# Replacements in a nanobody against a DUF6966 protein

The target was a DUF6966 domain-containing protein from Alteromonadales.

Target sequence: MKHDYGEYQAKLERMIDLLYSHNELHWANYFKKSAEFLSKGQPQKSIYHSLGAYGGMSSINDCLAFTGASEQDLKLGFQLRHELWLICKSKQSMLKRILEF

Starting nanobody, numbered sequentially along the chain: QVQLQESGGGLVQAGGSLRLSCAASGSTSRISAMGWYRQAPGKEREFVAGIRLVGETDYADSVKGRFTISRDNAKNTVYLQMNSLKPEDTAVYYCAVDLFRGRGLVDPSTGDADYWGQGTQVTVSS

The two are predicted to dock like this:
């Protein structure tokens, strides 16, 4: 894994950590698959998988509530959700994805 | 809640190799990192190697280039391949696991982990 994906990796790990701490198990397990793609040297597969959380019906923007979280954790959750999307969009590449196996 | 089972320790001559394994069982879904520490007689426990779920690895300076950590996420098992062993590598090697806890990632060099194994003896004779 090259440092070109270091910021993405850090935000992904922060997101998984926050999701588990608030028992958001569906989304935590969803993003663990992104982490597993990273561990296999498939960063573009990881990024495209993560972006899948934001599209379609029942997206993370529609379903994630952080029920019972503090105001501080709610703000962090909103921030991480947005920032992860931004870094994914900035790093996605269809050519690099096609070249990953 | 997480149980760790180490294996692969033993007696080996200097210059030889050993491969340690550690399988995690129980409530493993929250594992963020797995790794190895060691403790020689009369010394403090020290970090050896760690690997995070995303695949990033870290090593103590004393083992870089000789030891390789790897992980099989499907089996929740971490491996430590130890090559070019020296007598000073003699120690009890402990498997350690960190969890996602909502406090950010733990620096593996802190010597603090959420779960520990029972340890496996590695003895390197000259």
């Amino acid at each position: 894994m090259k440092h070109d994906y270091g910021e993405y990796q850090a935000k992904l790990e922060r997101m998984i950590d926050l999701l588990y701490s608030h028992n958001e198990l569906h989304w935590a397990n969803y993003f663990k698959k992104s982490a597993e793609f990273l561990s296999k040297g498939q960063p573009q597969k990881s990024i495209y998988h993560s972006l899948g959380a934001y599209g379609g019906m029942s997206s993370i923007n529609d379903c994630l509530a952080f029920t019972g979280a503090s105001e501080q954790d709610l703000k962090l959750g909103f921030q991480l959700r947005h920032e992860l999307w931004l870094i994914c969009k900035s790093k996605q590449s269809m050519l690099k994805r096609i070249l990953e196996f | 809640q997480v149980q760790l089972q180490e294996s692969g320790g033993g007696l080996v001559q200097a210059g030889g190799s050993l491969r340690l394994s550690c399988a995690a069982s129980g409530s493993t879904s929250r594992i963020s990192a797995m790794g190895w520490y060691r403790q020689a007689p009369g010394k403090e426990r020290e970090f050896v190697a760690g690997i995070r779920l995303v695949g990033e690895t870290d090593y103590a300076d004393s083992v870089k280039g000789r030891f390789t950590i790897s992980r099989d996420n499907a089996k929740n098992t971490v491996y430590l391949q130890m090559n070019s062993l020296k007598p000073e590598d003699t120690a009890v090697y402990y498997c350690a696991v960190d969890l996602f806890r909502g406090r950010g990632l733990v620096d593996p060099s802190t010597g603090d982990a959420d779960y520990w194994g029972q340890g496996t003896q590695v003895t390197v004779s000259s």

All structures and outcomes here were predicted by computer, and none was measured in a laboratory.

## Round 1: Arg30 to Thr, Val54 to Ile, Arg101 to Ser

Predicted binding was far weaker with these replacements, and no reliable complex emerged, so the starting design remained the parent. Its CDR1 residue Arg30 had rested on target Tyr20 and hydrogen-bonded to that residue's backbone and to Asn23, a reach threonine probably lacks. In CDR2, Val54 had nestled among target Gln9, Glu13, Ala35 and Leu38, with a backbone-to-backbone hydrogen bond to Ser39. Arg101 in CDR3 had bonded to target Asp17 through its backbone.

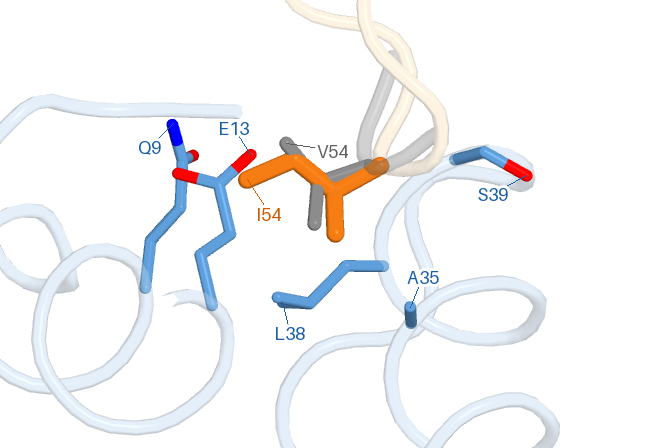
Val54 to Ile on the parent's pose near target Gln9, Glu13, Ala35, Leu38 and Ser39, with the old side chain gray, the new orange and the target blue. These views use one predicted model apiece and draw its polar contacts as dashes; the discussion ignores those that don't recur across predictions.

## Round 2: Leu53 to Ile, Glu56 to Ala, Phe100 to Arg

This variant was predicted to bind far worse and could not be placed with confidence. The parent's Leu53 had lain against target Lys32 and Ala35, and its Glu56 had hydrogen-bonded to target Gln9. Phe100 had covered target Ile16, Asp17 and Tyr20, a partly nonpolar surface that plausibly suits a ring better than a charged arginine.

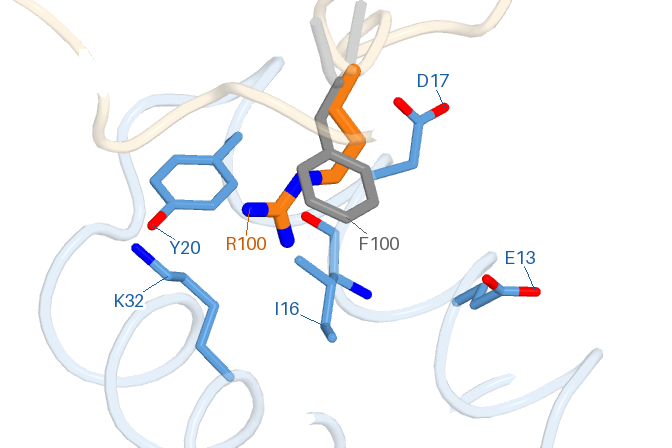
Phe100 to Arg on the parent's pose, with target Ile16, Asp17 and Tyr20.

## Round 3: Ser29 to Asp, Ser109 to Arg

Predicted affinity was higher, and this pair was carried forward. Asp29 kept the serine's backbone hydrogen bonds to target Tyr20 and Lys32, while CDR3 position 109 made no consistent contact before or after. Binder Arg52 now packed against target Glu13, in addition to their salt bridge. Aspartate may complement the positive charge of target Lys32, but no salt bridge appeared there, and neither replacement was tested alone.

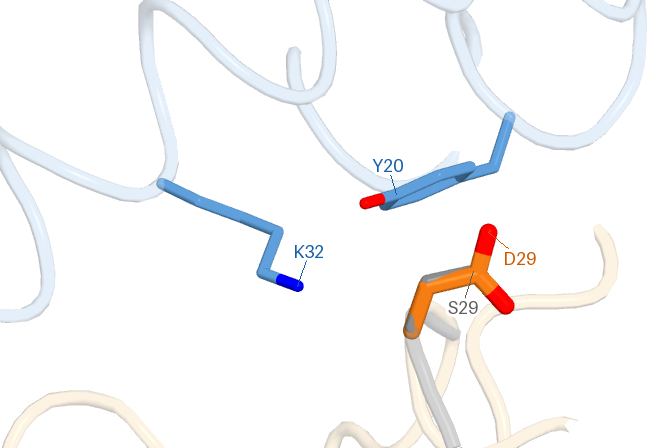
Ser29 to Asp beside target Tyr20 and Lys32.

## Round 4: Arg52 to Lys, Leu53 to Val

The two CDR2 replacements reduced predicted binding and were dropped. Lys52 preserved the salt bridge to target Glu13 but lost arginine's packing against it. Val53 only grazed target Ala35 and Ser39, whereas leucine had rested on Lys32 and Ala35. Both shorter side chains apparently covered less of the target's helices.

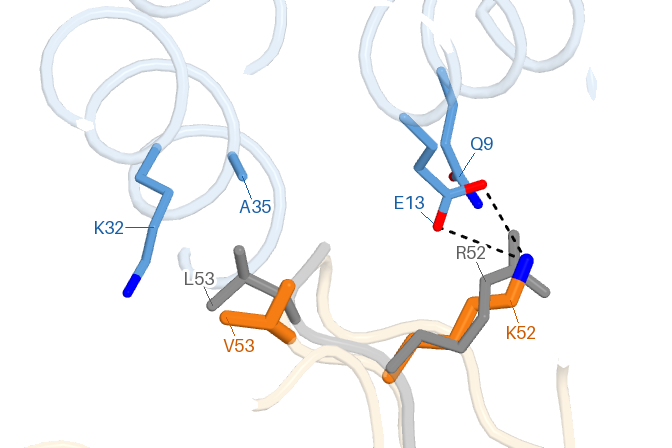
Arg52 to Lys and Leu53 to Val, with target Glu13, Lys32 and Ala35.

## Round 5: Gly55 to Ala, Phe100 to Asn

With Ala55 and Asn100, predicted affinity was much lower and the binding position became uncertain. Small, polar asparagine probably could not replace the ring that had covered target Ile16, Asp17 and Tyr20. Gly55 had only brushed target Ser39, although glycine can permit loop shapes that alanine resists.

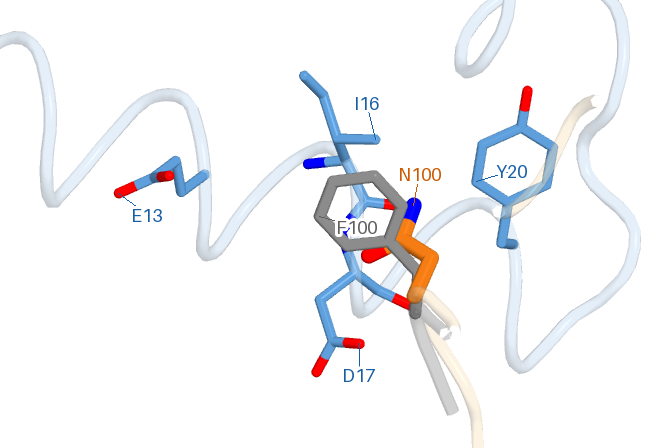
Phe100 to Asn on the parent's pose, facing target Ile16, Asp17 and Tyr20.

## Round 6: Arg30 to Phe, Val54 to Arg, Leu105 to Lys

This combination was predicted to bind much worse, with no dependable model of the complex. A phenylalanine side chain cannot make Arg30's hydrogen bonds to target Tyr20 and Asn23, and arginine may have crowded valine's site by target Ala35 and Leu38. Lys105 replaced a CDR3 leucine that had packed against target Glu13; any favorable charge pairing was evidently insufficient.

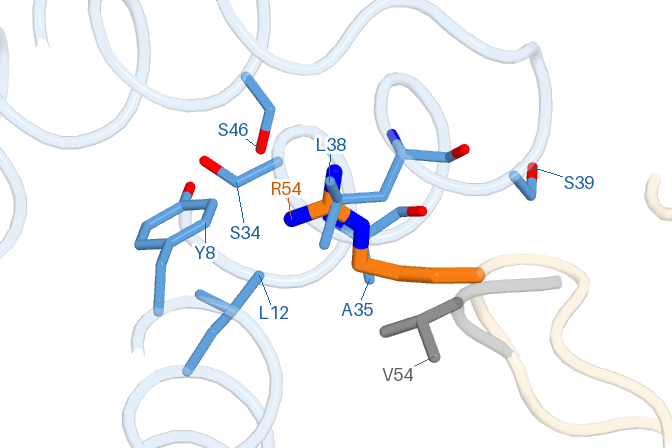
Val54 to Arg on the parent's pose, near target Ala35, Leu38 and Ser39.

## Round 7: Asp29 to Phe, Arg52 to Lys, Leu53 to Ile

Predicted binding was greatly reduced, and the variant's placement was unreliable. Asp29 had bonded to target Tyr20 and Lys32 through its backbone, which a bulky ring might displace. Lys52 had already lost packing on target Glu13 in round 4, and isoleucine, branching nearer the backbone, may have fitted target Lys32 and Ala35 less well than leucine.

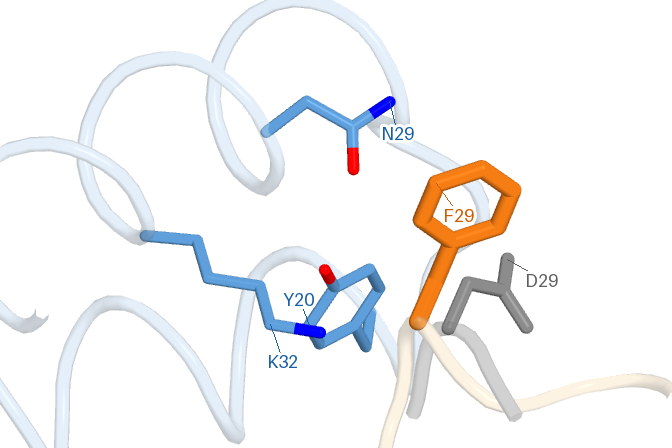
Asp29 to Phe beside target Tyr20, Asn29 and Lys32.

## Round 8: Arg30 to Leu, Gly55 to Ala, Leu105 to Ala

These nonpolar replacements gave far weaker predicted binding and no well-defined complex. Leucine might still lie against target Tyr20, but its side chain lacks arginine's hydrogen-bond donors. Ala105 shortened a side chain that had reached target Glu13, and Ala55 again removed the glycine near target Ser39.

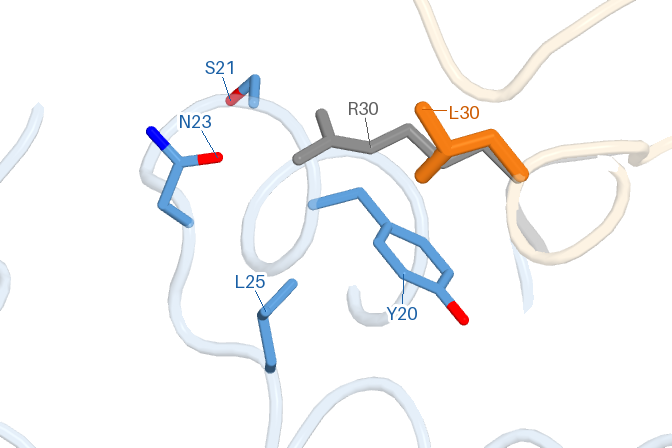
Arg30 to Leu on the parent's pose, with target Tyr20, Ser21, Asn23 and Leu25.

## Round 9: Leu53 to Gly, Gly104 to Leu, Leu105 to Asp

Predicted affinity was far lower, and no orientation could be trusted. Gly53 removed the side chain that had met target Lys32 and Ala35. Gly104 had belonged to the CDR3 stretch whose backbone bonded to target Asp17, a shape leucine may have disturbed. Asp105 introduced a negative charge where leucine had touched the likewise negative target Glu13.

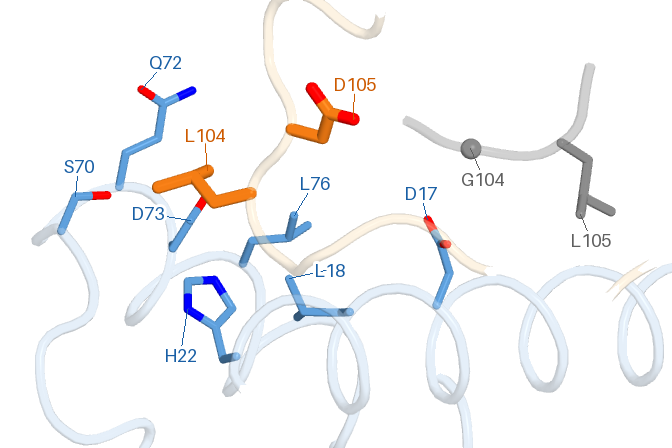
Gly104 to Leu and Leu105 to Asp on the parent's pose, with target Asp17, Leu18 and His22.

## Round 10: Ser32 to Ala, Arg101 to Lys, Arg103 to Gly

The variant was predicted to bind better and became the parent. Lys101 and Gly103 retained the arginines' backbone hydrogen bonds to target Asp17, suggesting that neither arginine side chain was needed there. Binder position 32, in CDR1, had no consistent contact as serine or alanine, and Leu105 lost its packing on target Glu13. Glycine may have eased the CDR3 turn, but the contacts did not explain the gain.

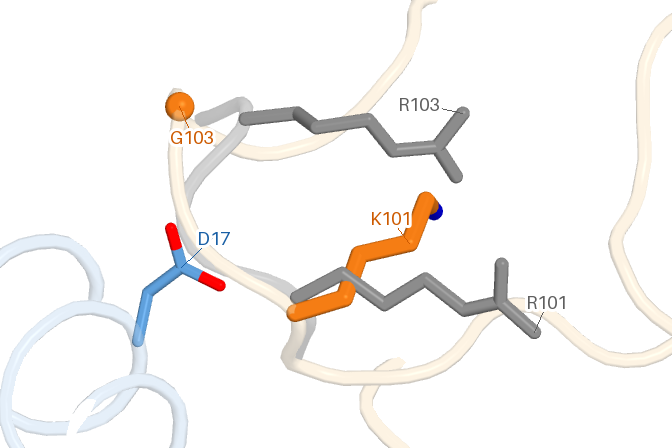
Arg101 to Lys and Arg103 to Gly around target Asp17.

## Round 11: Arg52 to Gln, Val54 to Ile

Predicted binding was much weaker for this pair, which yielded no credible complex. Neutral glutamine cannot form Arg52's salt bridge to target Glu13. Isoleucine, also present in round 1, may have been too large for valine's place among target Gln9, Glu13, Ala35 and Leu38.

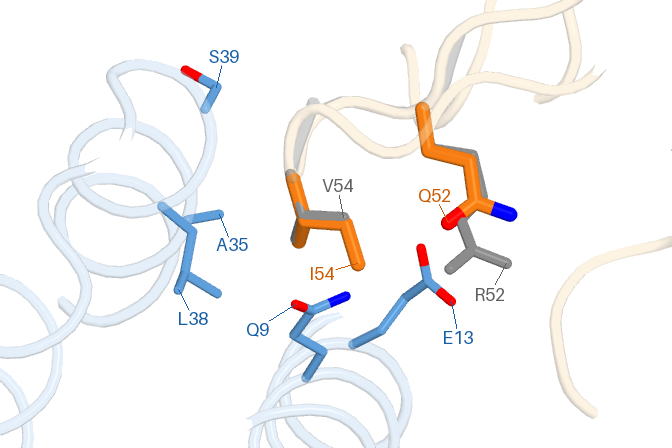
Arg52 to Gln and Val54 to Ile, with target Gln9, Glu13, Ala35, Leu38 and Ser39.

## Round 12: Val54 to Thr, Lys101 to Arg, Pro108 to Ile

Predicted affinity was lower, so the parent was retained. Thr54 kept valine's contacts and added hydrogen bonds to target Gln9 and Glu13. Arg101 kept the backbone bond to target Asp17, and CDR3 position 108 had no consistent contact in either form. Binder Leu105 regained its packing on target Glu13, but Gly103 lost its bond to target Asp17. That loss, or the cost of burying a hydroxyl, may have outweighed the new bonds.

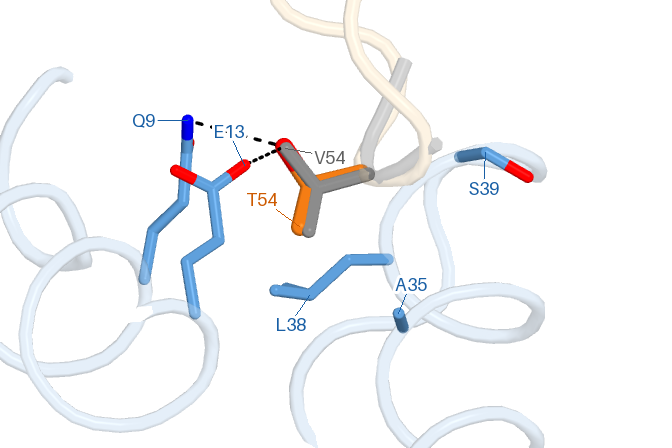
Val54 to Thr among target Gln9, Glu13, Ala35, Leu38 and Ser39.

## Round 13: Arg30 to Ile, Gly102 to His, Gly104 to Asn

The resulting nanobody was predicted to bind far worse, and its position was unresolved. Isoleucine lacks the polar tip with which Arg30 had reached target Asn23 and the Tyr20 backbone. Both glycines had hydrogen-bonded to target Asp17 through their backbones, and added side chains may have strained that loop.

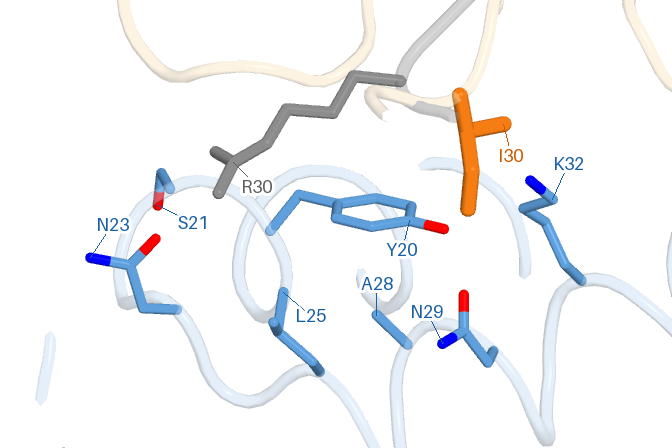
Arg30 to Ile on the parent's pose, near target Tyr20, Asn23 and Leu25.

## Round 14: Glu56 to Ala, Val106 to Ala

Predicted binding was essentially unchanged, and the alanines were not carried forward. Ala56 gave up the hydrogen bond to target Gln9 and merely brushed it, while CDR3 position 106 remained without consistent contact. Binder Val54 lost its contact with target Leu38 and its backbone bond to Ser39, whereas Leu105 packed on target Glu13 again. The lost contacts were apparently dispensable or offset.

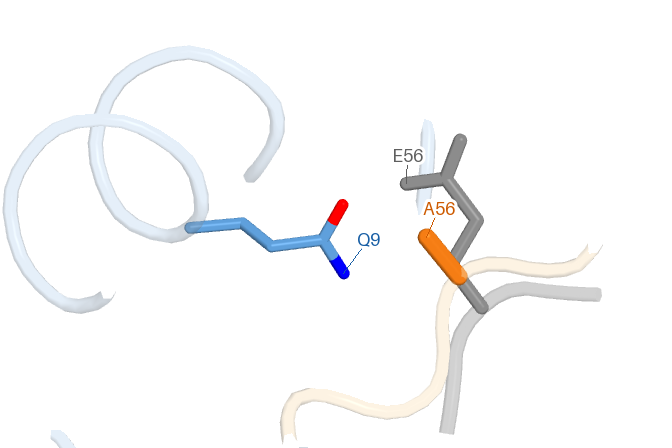
Glu56 to Ala beside target Gln9.

## Round 15: Arg30 to His, Phe100 to Thr, Gly102 to Glu

Together these replacements made predicted affinity much lower and left the complex uncertain. His30 and Thr100 shortened side chains that had both rested on target Tyr20. Glu102 added a negative charge where the binder's backbone had bonded to target Asp17, which would be expected to repel it.

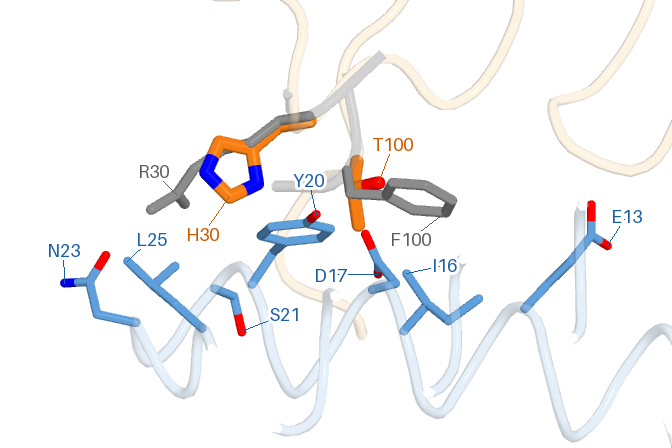
Arg30 to His and Phe100 to Thr on the parent's pose, with target Ile16, Asp17, Tyr20 and Asn23.

## Round 16: Arg30 to Tyr, Leu53 to Ser

Predicted binding was sharply reduced, with no convincing placement on the target. Tyrosine can pack and hydrogen-bond, but its rigid ring may not reproduce arginine's geometry at target Tyr20 and Asn23. Serine offered little of the nonpolar surface that Leu53 had presented to target Lys32 and Ala35.

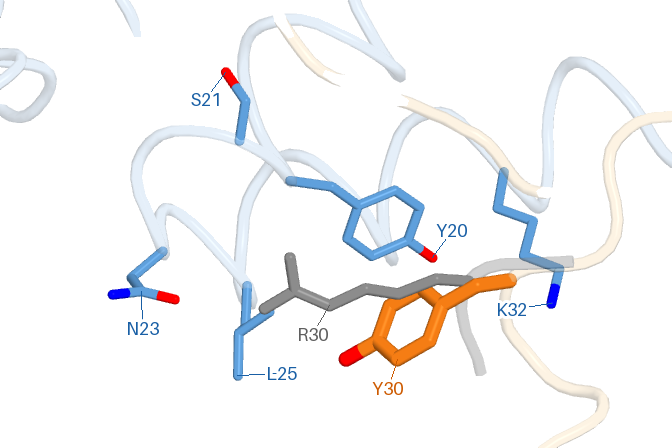
Arg30 to Tyr near target Tyr20, Asn23 and Lys32.

## Round 17: Arg30 to Lys, Gly55 to Lys, Leu105 to Phe

This variant was predicted to bind far worse and lacked a reliable model. Lys30 kept the positive charge but not the flat guanidinium group suited to target Tyr20 and Asn23. Lys55 and Phe105 added bulk where the parent had only grazed target Ser39 and Glu13, respectively, so crowding could also have contributed.

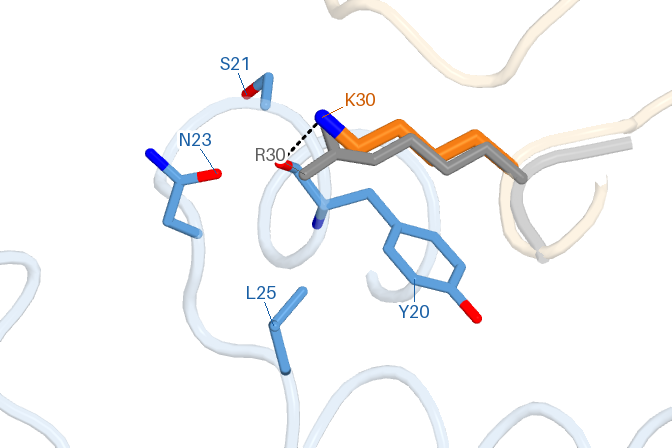
Arg30 to Lys on the parent's pose, with target Tyr20, Ser21, Asn23 and Leu25.

## The final design and the target's preferences

The best design came from round 10 and carried Ser29 to Asp, Ser32 to Ala, Arg101 to Lys, Arg103 to Gly and Ser109 to Arg. It was predicted to bind far better than the start, with moderate confidence in the modelled interface.

Final sequence: QVQLQESGGGLVQAGGSLRLSCAASGSTDRIAAMGWYRQAPGKEREFVAGIRLVGETDYADSVKGRFTISRDNAKNTVYLQMNSLKPEDTAVYYCAVDLFKGGGLVDPRTGDADYWGQGTQVTVSS

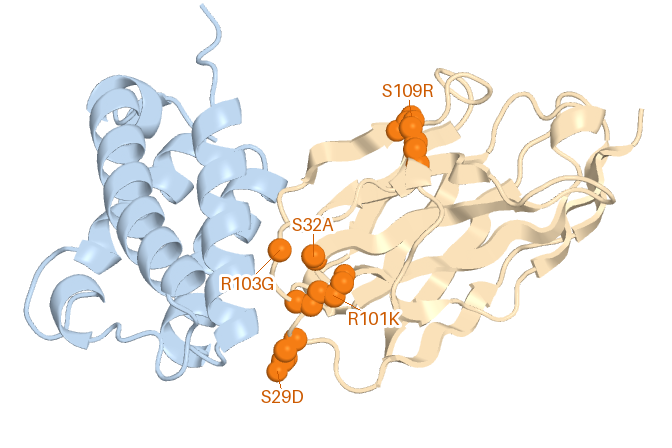
The final complex, with the target pale blue, the binder pale orange and side chains differing from the start as orange spheres.

Because replacements always came in groups, the preferences at single positions were inferred. The predictions favored Arg30 against target Tyr20 and Asn23, an aromatic Phe100 over target Ile16, Asp17 and Tyr20, and Arg52 both pairing with and packing on target Glu13. They also favored nonpolar CDR2 side chains of matching size: Leu53 on target Lys32 and Ala35, and compact Val54 among target Gln9, Glu13, Ala35 and Leu38. Every variant altering one of these positions was predicted to bind worse.

Binder positions 101 to 104 held target Asp17 through their backbones, with lysine followed by glycines in the best design. Asp29 likewise used its backbone at target Tyr20 and Lys32, while Glu56 appeared replaceable. The predictions favored keeping these anchors and avoiding side chains at Gly55, Gly102 and Gly104, extra bulk at Val54, and new negative charges facing target Glu13 or Asp17.